# Design review: an antibody Fv against a Bacteroidales acyl carrier protein

One arginine stands out on the face of the target that this antibody covers: a long, positively charged side chain on a helix, with a glutamine next to it and greasy residues close by. A binder here has to satisfy that charge and also fit the small hydrophobic patches around it. The target is an acyl carrier protein from Bacteroidales, a member of the family that shuttles growing acyl chains during fatty acid synthesis.

Every structure and every binding outcome below is computed; nothing has been measured in a laboratory.

Target sequence: IFTMEINEFIEKFAEVVEVEDASALNADTKFRDLDEWSSLAGLSVITMFDEDFNVELTVAEFRQAVTVGDLYNMLEK

Starting design, VH and VL: VH: EVQLQESGPSLVKPSQTLSLTCSVTGDSITKGSWNWIRKFPGNKLEYMGYIIYSGGTYYNPSLESRISITRDTSKNQYYLQLNSVTTEDTATYFCARDGSLTLGGYWGQGTTLTVSS VL: QAVVTQESALTTSPGETVTLTCRSSTGAVANRYVANWVQEKPDHLFTGLIGGTSNRLPGVPARFSGSLIGDKAALTITGAQTEDEAIYFCALLSEDDYVFGGGTKLTVL

Backbone model:
């Protein structure tokens, strides 16, 4: 059973994407709309899943996510 | 050790629908992402599309009007359907599974399709 | 859509170090993509080698390494062996693009 809370995930996500204010993010945030977002940010998030959470997330799976909550739910896919 | 095996006809007539099956062992298709890729005579590879664990799909825009990728999780198989084939669809068709940041970490042996009258 | 360019053919000898490159028409690979390398041996035997630009896949010999050199992605074989004779394809991945190069035929004499 995965035990990380969504707020903890959001903090990790914000760090990886280099979002300056993590408190502005929530589960409904459409992450591609963030000013900091780039295609490289997406690749960094995939790397975070592997290195920090030991979860294999493919580019294809990542493409299907829209919100930060979608990504969080993929920790338990 | 994930293994993928393509199956289907080796010869199809123009205007018919090509249907191929990828049988997967050693891993469940309810996880990860599962691709179709083809290699033309002359050694050019074309990425065709994928299906992922949730059932979501992506299709190469050049094929979007003709392609469908589906699955049967109870059989651990996923499928390629390509409508209205022409001789330009003659190729070897591969199924492949991605890893993280990795396209085609595991490939099937390929199945050669000829489109000919 | 990006055009991905590789050398069409390279020749090396056993024990030599050879580097294959992969360039995008859209600019420096490092700015937009991760690179992947797959090996094709006769007949249609495809094996993934490198993902994430530099990460060797499980079971891939250590002589294969991936890197960035200038604007390009590179596959380096340090100490080439005769069984390395093959066609090597790169693929450049971003969330928008999934594009293969034309392949490099490596001959090991």
């Amino acid at each position: 059973i995965f035990t990380m809370e969504i707020n903890e995930f959001i903090e990790k996500f914000a760090e990886v994407v280099e979002v300056e204010d993590a408190s502005a993010l929530n589960a409904d945030t459409k992450f591609r709309d963030l000013d900091e977002w780039s295609s490289l940010a997406g690749l960094s998030v995939i790397t975070m899943f592997d290195e920090d959470f030991n979860v294999e997330l493919t580019v294809a799976e990542f493409r299907q996510a829209v919100t930060v909550g979608d990504l969080y739910n993929m920790l338990e896919k | 050790e994930v293994q993928l095996q393509e199956s289907g006809p080796s010869l199809v007539k123009p205007s018919q629908t090509l249907s191929l099956t990828c049988s997967v062992t050693g891993d469940s298709i309810t996880k990860g992402s599962w691709n179709w890729i083809r290699k033309f005579p002359g050694n050019k590879l074309e990425y065709m599309g994928y299906i992922i664990y949730s059932g979501g799909t992506y299709y190469n825009p050049s094929l979007e009007s003709r392609i469908s990728i589906t699955r049967d999780t109870s059989k651990n198989q996923y499928y390629l359907q390509l409508n209205s084939v022409t001789t330009e669809d003659t190729a070897t068709y591969f199924c492949a599974r991605d890893g993280s940041l990795t396209l085609g970490g595991y490939w099937g042996q390929g199945t050669t399709l000829t489109v000919s009258s | 859509q990006a055009v991905v360019t590789q050398e069409s053919a390279l020749t090396t000898s056993p024990g030599e170090t050879v580097t294959l490159t992969c360039r995008s028409s859209t600019g420096a690979v490092a700015n937009r993509y991760v690179a992947n390398w797959v090996q094709e041996k006769p007949d249609h035997l495809f094996t993934g080698l490198i993902g994430g630009t530099s990460n060797r896949l499980p079971g891939v010999p250590a002589r294969f390494s991936g890197s960035l050199i200038g604007d390009k992605a590179a596959l380096t074989i340090t100490g080439a062996q005769t069984e390395d004779e093959a066609i090597y394809f790169c693929a450049l991945l971003s969330e928008d693009d999934y594009v293969f190069g034309g392949g490099t035929k490596l001959t090991v004499l």

Residues are numbered sequentially along each chain, not by an antibody scheme. The arginine is Arg63 of the target. In the starting model, VL Glu95 and Tyr98 reach it, while VH Tyr50 and Ile52 settle on neighbouring Ala60 and VH Leu101 meets Ile46. Each trial changes the incumbent, meaning the best design so far, and a swap is carried forward only if the trial replaces the incumbent.

## Trial 1: VL Ala30Tyr

VL Ala30 sits in CDR-L1, where it only grazes target Leu40. The swap to tyrosine adds a large aromatic ring. It is predicted to leave binding about unchanged, so the starting design remains the incumbent. Tyr30 still does no more than graze Leu40, although the backbone of VH Thr57 gains a hydrogen bond to Gln64. The likely reason is that the added bulk finds little surface to rest on.

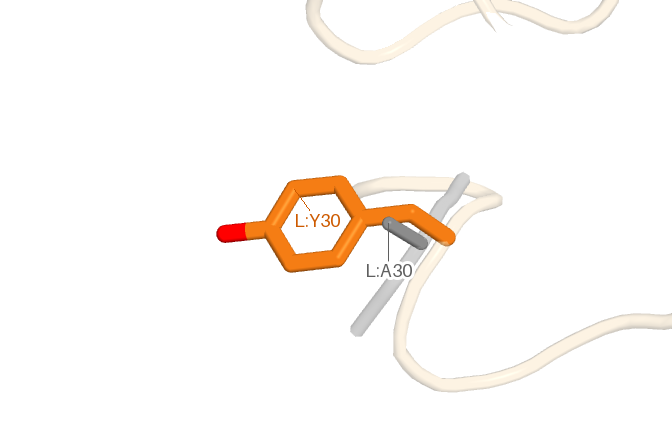
VL Ala30Tyr, with the old side chain in gray and the new one in orange; no target residue, which would be blue, lies close enough to be drawn. Here and below, any dashes link polar atoms that lie close in one sampled model; only those that persist from model to model count as bonds in the text.

## Trial 2: VH Arg97Glu

VH Arg97, in CDR-H3, forms a salt bridge with target Glu56. The swap puts a negative charge where a positive one was. It is predicted to impair binding, and the incumbent stays. The model does not place the variant reliably, so its new contacts cannot be read. Repulsion between two acids, Glu97 and Glu56, is a plausible cause.

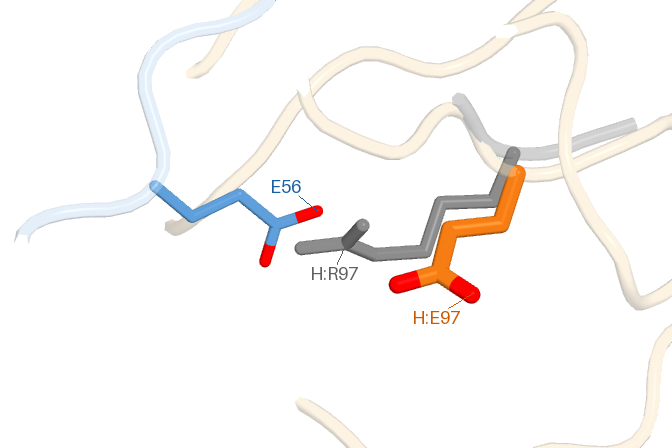
VH Arg97Glu, laid onto the pose of the earlier design, near target Glu56.

## Trial 3: VH Leu101Trp with VL Tyr98Phe

VH Leu101, in CDR-H3, rests against target Ile46. VL Tyr98, in CDR-L3, lies against Val59 and Arg63. Made together, the swaps are predicted to bind about as well as the incumbent, which is kept. Trp101 spreads over Leu43, Ile46 and Thr47, and Phe98 covers Val59, Ala60 and Arg63. The wider hydrophobic contact brings no predicted gain, and the contacts do not say why. Opposing effects of the two swaps could also be hidden here.

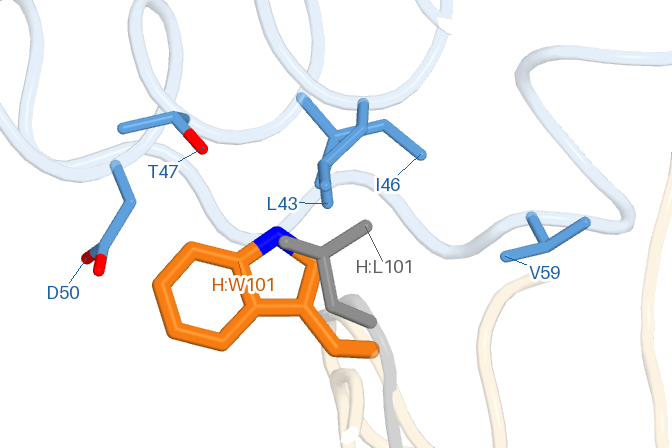
VH Leu101Trp beside target Leu43, Ile46, Thr47, Asp50 and Val59.

## Trial 4: VH Tyr58Gln

VH Tyr58, in CDR-H2, makes only slight contact with target Arg63. The swap trades an aromatic ring for a smaller, polar amide. It is predicted to improve binding, and Gln58 is carried forward in the new incumbent. The new side chain lightly touches both Arg63 and Gln64, and the backbone of VL Asp97 gains a hydrogen bond to Arg63. A polar side chain probably suits these polar neighbours, though the direct contact is slim.

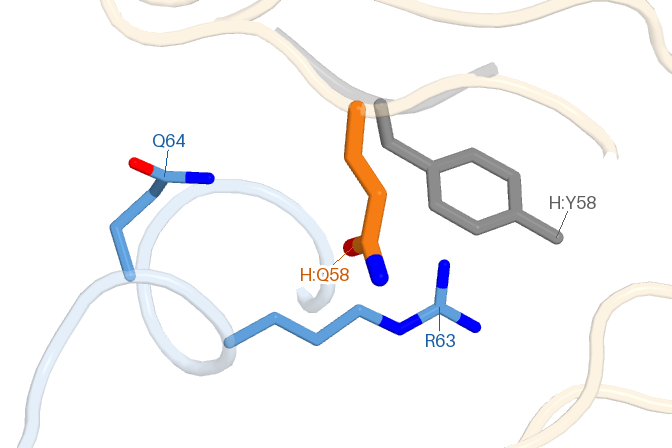
VH Tyr58Gln near target Arg63 and Gln64.

## Trial 5: VL Glu95Gln

VL Glu95, in CDR-L3, is busy: it forms a salt bridge with target Arg32, lies against Arg32 and Phe62, hydrogen-bonds to Trp37, and offers its backbone to Arg63. The swap removes its charge and keeps its length. Binding is predicted to be impaired, so Glu95 stays. Gln95 keeps the backbone bond to Arg63 and a hydrogen bond to Arg32, but the salt bridge is gone. VH Ser100 also loses its bond to the backbone of Leu57, and VL Asp97 its bond to Arg63. Loss of charge pairing with Arg32 is the likely cost in this setting.

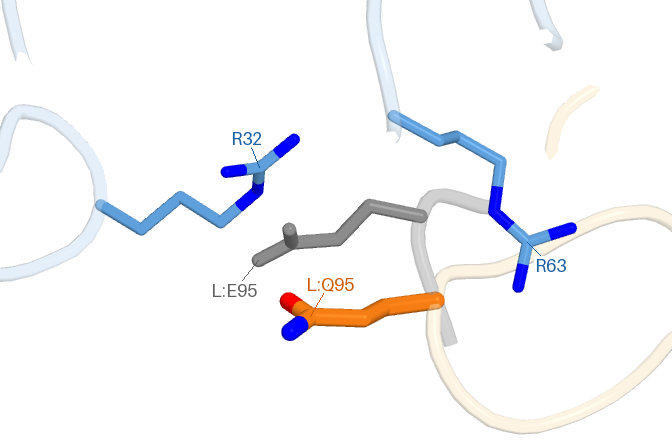
VL Glu95Gln near target Arg32 and Arg63, with the old binder laid onto the new pose.

## Trial 6: VH Tyr53Ile with VL Tyr98Phe

VH Tyr53, in CDR-H2, lies against target Glu61 and Lys77. VL Tyr98 now merely brushes Arg63. Together, the swaps are predicted to impair binding, and neither is kept. Ile53 and Phe98 both lack a steady contact. VH Gln58 gains a hydrogen bond to Arg63, but VH Tyr50 loses its packing on Gln64, the backbone of VL Ser94 its bond to Arg63, and VL Glu95 its bond to Trp37. These scattered losses may explain the drop; the trial cannot assign it to either swap.

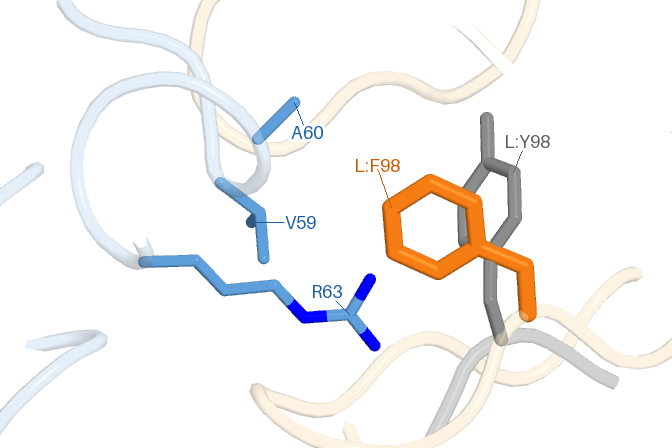
VL Tyr98Phe near target Val59, Ala60 and Arg63.

## Trial 7: VH Ser33Asp with VL Ala30Pro

VH Ser33, in CDR-H1, hydrogen-bonds to target Thr58, and VL Ala30 grazes Leu40. One swap adds a negative charge, the other a rigid proline. The pair is predicted to impair binding severely, and the incumbent holds. No reliable placement emerges for either new residue. An acid at position 33 would sit near target Glu61, so charge repulsion may contribute, but the proline's share is unknown.

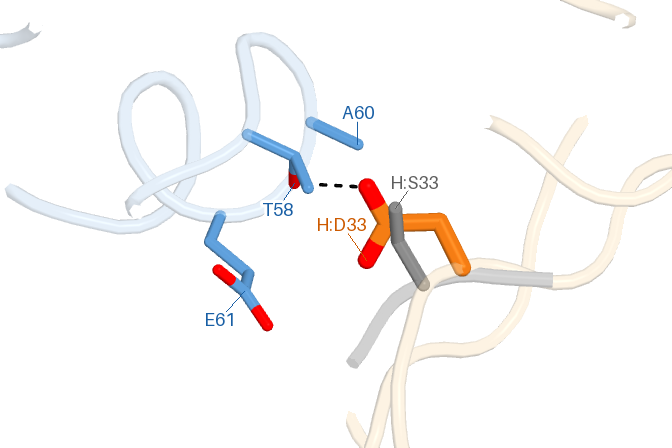
VH Ser33Asp near target Thr58, Ala60 and Glu61.

## Trial 8: VL Tyr98Thr

VL Tyr98 still has only a glancing contact with target Arg63. The swap replaces its large ring with a small side chain that keeps a hydroxyl. It is predicted to improve binding, and Thr98 joins the incumbent. Thr98 hydrogen-bonds to Arg63. Nearby, VL Glu95 gains contact with Ser39 while losing its packing on Arg32 and its bond to Trp37. A compact polar group probably suits Arg63 better here than a bulky ring.

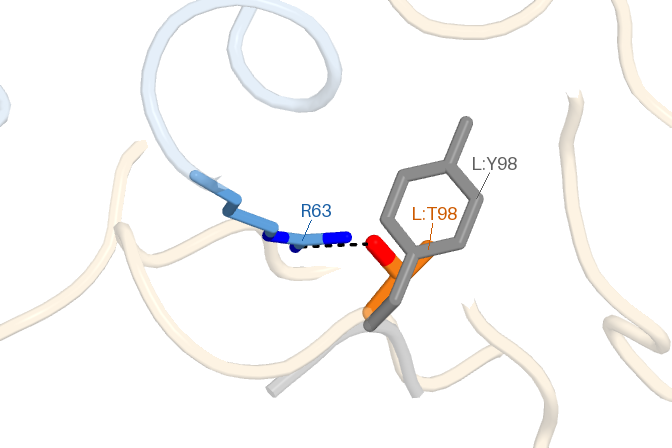
VL Tyr98Thr beside target Arg63.

## Trial 9: VH Thr57Ser with VL Glu95Asp

VH Thr57, in CDR-H2, uses its backbone to hydrogen-bond to target Gln64. VL Glu95 holds its salt bridge with Arg32, lies against Ser39 and Phe62, and bonds to Arg63 through its backbone. Both swaps shorten a side chain while keeping its chemical character. Together they are predicted to improve binding, and both are carried forward. Ser57 keeps the backbone bond; Asp95 keeps everything except the contact with Ser39. The backbone bond from VH Gly32 to Glu61 and the salt bridge from VH Arg97 to Glu56 disappear. The contacts therefore do not explain the gain, and neither swap can claim it.

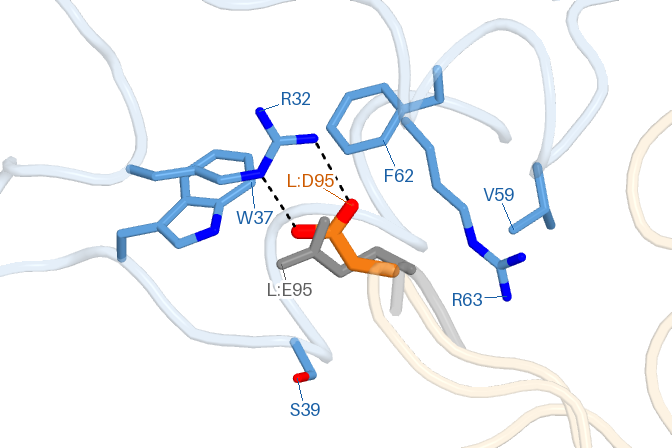
VL Glu95Asp among target Arg32, Trp37, Ser39, Val59, Phe62 and Arg63.

## Trial 10: VL Asp97Gln

VL Asp97, in CDR-L3, hydrogen-bonds to target Arg63 through its backbone. The swap leaves that backbone in place but removes the side chain's negative charge. It is predicted to impair binding, and Asp97 is retained. Gln97 makes the same backbone bond, and VH Gly32 regains its own to Glu61. With those contacts intact, the loss of an acid close to positively charged Arg63 is a reasonable suspect.

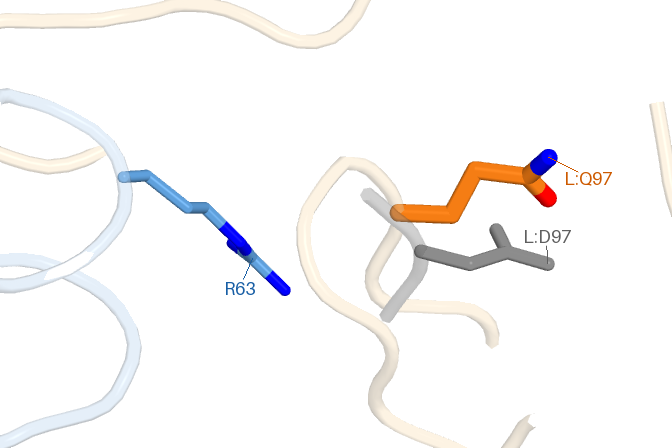
VL Asp97Gln beside target Arg63.

## Trial 11: VH Ile52Asn

VH Ile52, in CDR-H2, nestles against target Ala60, Glu61 and Gln64. The swap substitutes a polar amide for a greasy side chain. Binding is predicted to be severely impaired, and Ile52 stays. The variant has no dependable modelled position. Asparagine probably cannot replace the hydrophobic contact that isoleucine makes with Ala60.

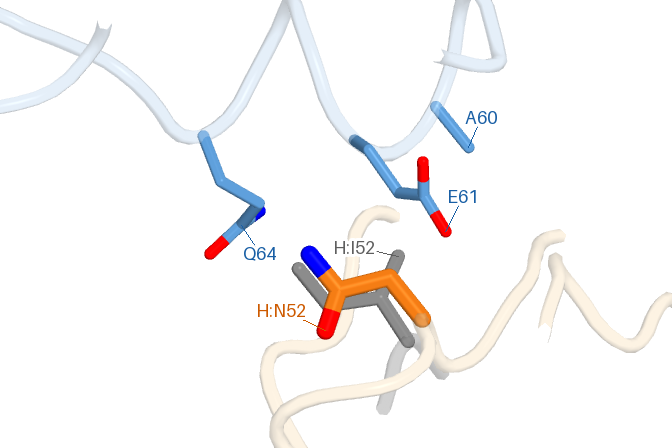
VH Ile52Asn, laid onto the pose of the earlier design, near target Ala60, Glu61 and Gln64.

## Trial 12: VH Ser33Ile

VH Ser33 again starts with its hydrogen bond to target Thr58. This time the swap brings in a larger, purely hydrophobic side chain, with no other change. It is predicted to impair binding drastically, leaving the incumbent in place. The model gives no trustworthy view of Ile33. Its side chain cannot hydrogen-bond to Thr58, and its extra bulk may also be unwelcome.

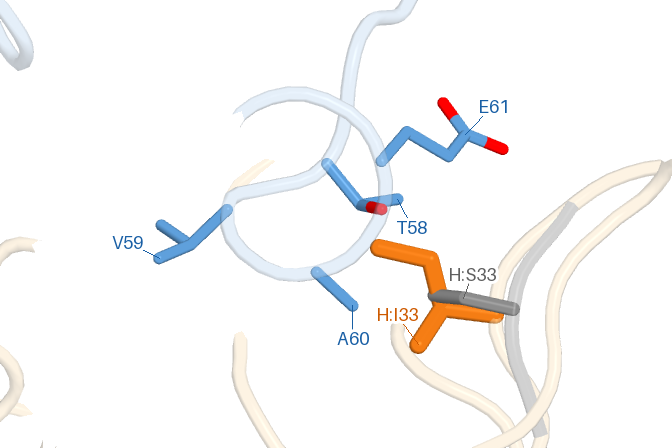
VH Ser33Ile, laid onto the pose of the earlier design, near target Thr58, Val59, Ala60 and Glu61.

## Trial 13: VH Ile52Phe

VH Ile52 makes the same contacts with target Ala60, Glu61 and Gln64 as before. Here the swap keeps the hydrophobic character but adds a bulky aromatic ring. A severe loss of binding is predicted, so Ile52 remains. Phe52 cannot be positioned with confidence. Since it is greasy too, size is the likelier problem.

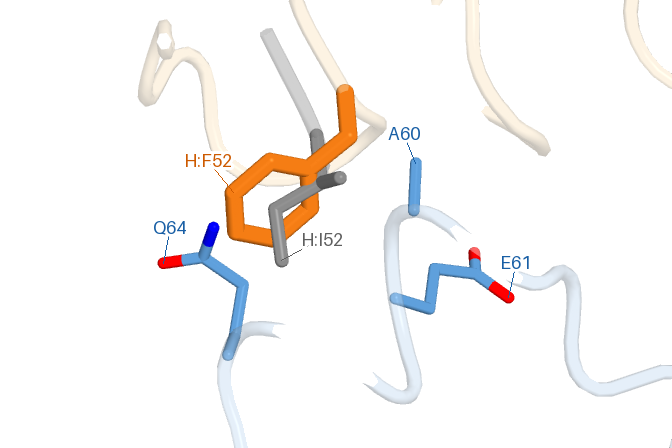
VH Ile52Phe near target Ala60, Glu61 and Gln64.

## Trial 14: VH Gln58Ile with VL Asn31Gly

VH Gln58 lightly touches target Arg63 and Gln64, and VL Asn31, in CDR-L1, grazes Leu40. The swaps remove a polar side chain from each site. Together they are predicted to impair binding severely, and neither is kept. Ile58 actually packs more firmly, on Ala60, Arg63 and Gln64, while Gly31 still grazes Leu40. VH Arg97 regains its salt bridge with Glu56, and VL Asp95 bonds to Trp37. VH Tyr50, however, gives up its hydrogen bonds to the Ala60 backbone and to Gln64, taking one to Arg63 instead. That disruption may matter, but the swaps are not separated.

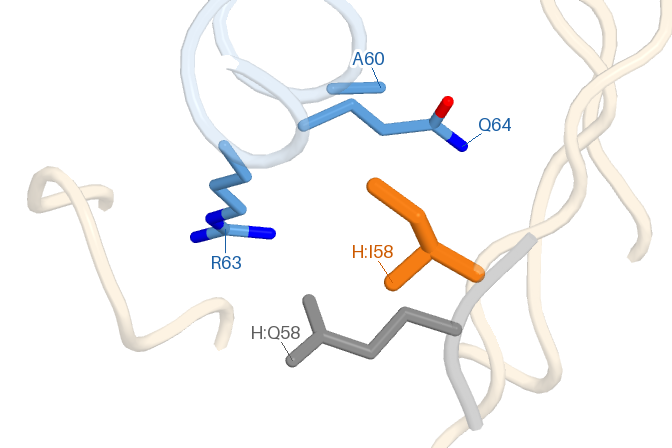
VH Gln58Ile near target Ala60, Arg63 and Gln64.

## Trial 15: VH Gly32Arg

VH Gly32, in CDR-H1, just brushes target Glu61. The swap adds a long, positively charged side chain near acidic residues. It is predicted to leave binding about the same, and Gly32 stays. Arg32 of VH does form a salt bridge with target Glu56. Why that brings no predicted gain is not visible in the contacts; a surface-exposed charge pair may simply add little.

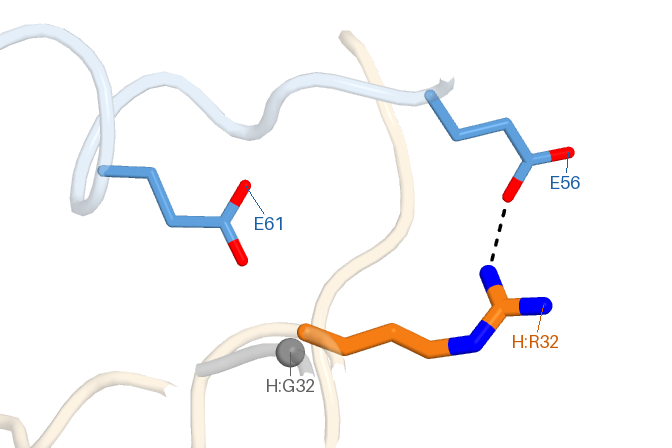
VH Gly32Arg near target Glu56 and Glu61.

## Trial 16: VH Tyr53Ala

VH Tyr53 lies against target Glu61 and Lys77. The swap cuts its side chain down to a methyl group. Binding is predicted to be about unchanged, and Tyr53 stays in the incumbent. Ala53 makes no steady contact, while the backbone of VH Gly32 gains a hydrogen bond to Glu61. The ring's contact with these charged residues probably contributes little in this setting.

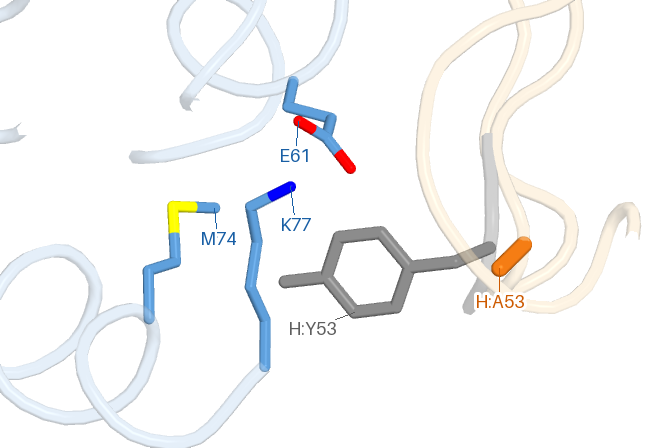
VH Tyr53Ala near target Glu61, Met74 and Lys77.

## Trial 17: VH Leu101Ile with VL Arg32Lys

VH Leu101 rests on target Ile46. VL Arg32, in CDR-L1, skims Ser39, Leu40 and Leu43. Both swaps are conservative in character. Together they are nonetheless predicted to impair binding severely, and the incumbent is unchanged. Ile101 reaches Leu43 as well as Ile46, and VL Lys32 gains a backbone bond to Ser39. Against that, VH Ser100 loses its bond to the Leu57 backbone and VL Asp95 its packing on Phe62. These losses hardly account for so large a drop, and its source remains unassigned.

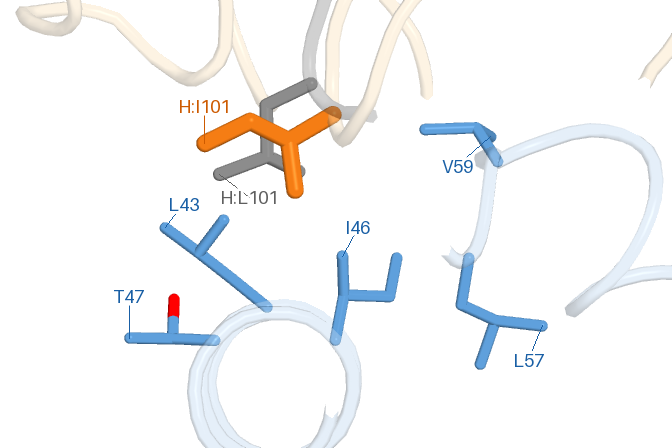
VH Leu101Ile near target Leu43, Ile46, Thr47, Leu57 and Val59.

## Trial 18: VH Lys31Ser with VL Asp95Gln

VH Lys31, in CDR-H1, has no steady contact with the target. VL Asp95 forms a salt bridge with Arg32, packs on Phe62 and bonds to Arg63 through its backbone. One swap removes a positive charge, the other a negative one. Together they are predicted to improve binding, and both are carried forward. Ser31 still touches nothing steadily. Gln95 gives up Arg32 but hydrogen-bonds to the backbone of Ser38, Ala41 and Gly42, packs on Ser39, Gly42 and Phe62, and keeps its backbone bond to Arg63. VH Ser33 gains a bond to Glu61, and the backbone of VL Asn31 one to Ser39. Glutamine's polar, uncharged side chain probably suits the exposed backbone, though the pairing leaves credit unsettled.

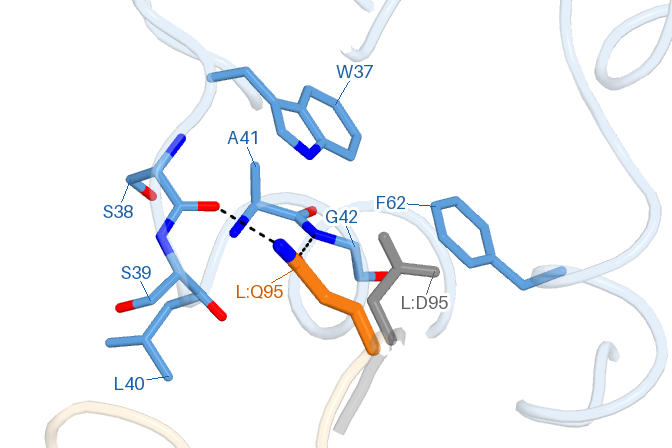
VL Asp95Gln among target Trp37, Ser38, Ser39, Leu40, Ala41, Gly42 and Phe62.

## The overall best

The design from trial 18 is the overall best, and it is predicted to bind far better than the starting design. It carries VH Lys31Ser, Thr57Ser and Tyr58Gln, with VL Glu95Gln (reached through aspartate) and Tyr98Thr.

Final design, VH and VL: VH: EVQLQESGPSLVKPSQTLSLTCSVTGDSITSGSWNWIRKFPGNKLEYMGYIIYSGGSQYNPSLESRISITRDTSKNQYYLQLNSVTTEDTATYFCARDGSLTLGGYWGQGTTLTVSS VL: QAVVTQESALTTSPGETVTLTCRSSTGAVANRYVANWVQEKPDHLFTGLIGGTSNRLPGVPARFSGSLIGDKAALTITGAQTEDEAIYFCALLSQDDTVFGGGTKLTVL

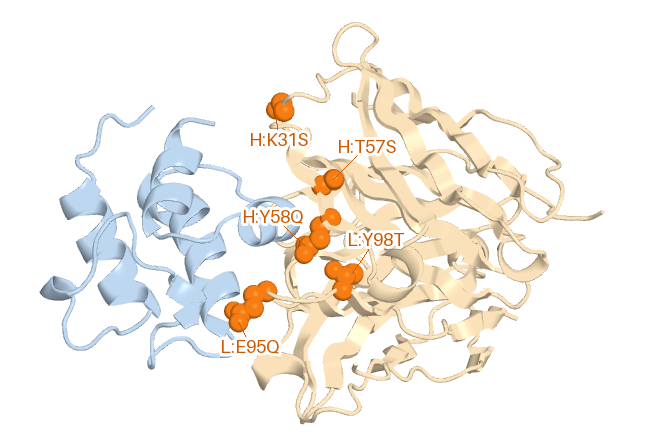
The whole final complex, with the target in pale blue, the binder in pale orange and the side chains that differ from the start as orange spheres.

## What this target wants from a binder

Around target Arg63, the predictions favor compact polar groups and a nearby acid: threonine at VL 98, glutamine at VH 58 and aspartate at VL 97. Isoleucine at VH 58 looks poor, but was tried only alongside another swap.

Over Ala60, they favor isoleucine at VH 52; both a polar and a bulkier aromatic replacement fare badly. VH Ser33 should stay small and able to hydrogen-bond to Thr58. Isoleucine fails there alone, and aspartate fails in company.

VL 95 depends on its surroundings. Glutamine is unfavorable in an earlier background but appears in the best design, where it reaches the backbone around Ser38 to Gly42. Revisit it whenever its neighbours change.

Near target Glu56, avoid an acid at VH 97. The arginine's salt bridge is not indispensable, since it disappears in a trial that improves predicted binding. At VH 101, leucine is the safe choice against Ile46, though its alternatives were never tested alone. VH Tyr53 appears dispensable when cut to alanine, and VL Ala30 gains nothing from a tyrosine. VH Tyr50, whose hydrogen bonds join Ala60 and Gln64, was never changed and is best left alone until tested.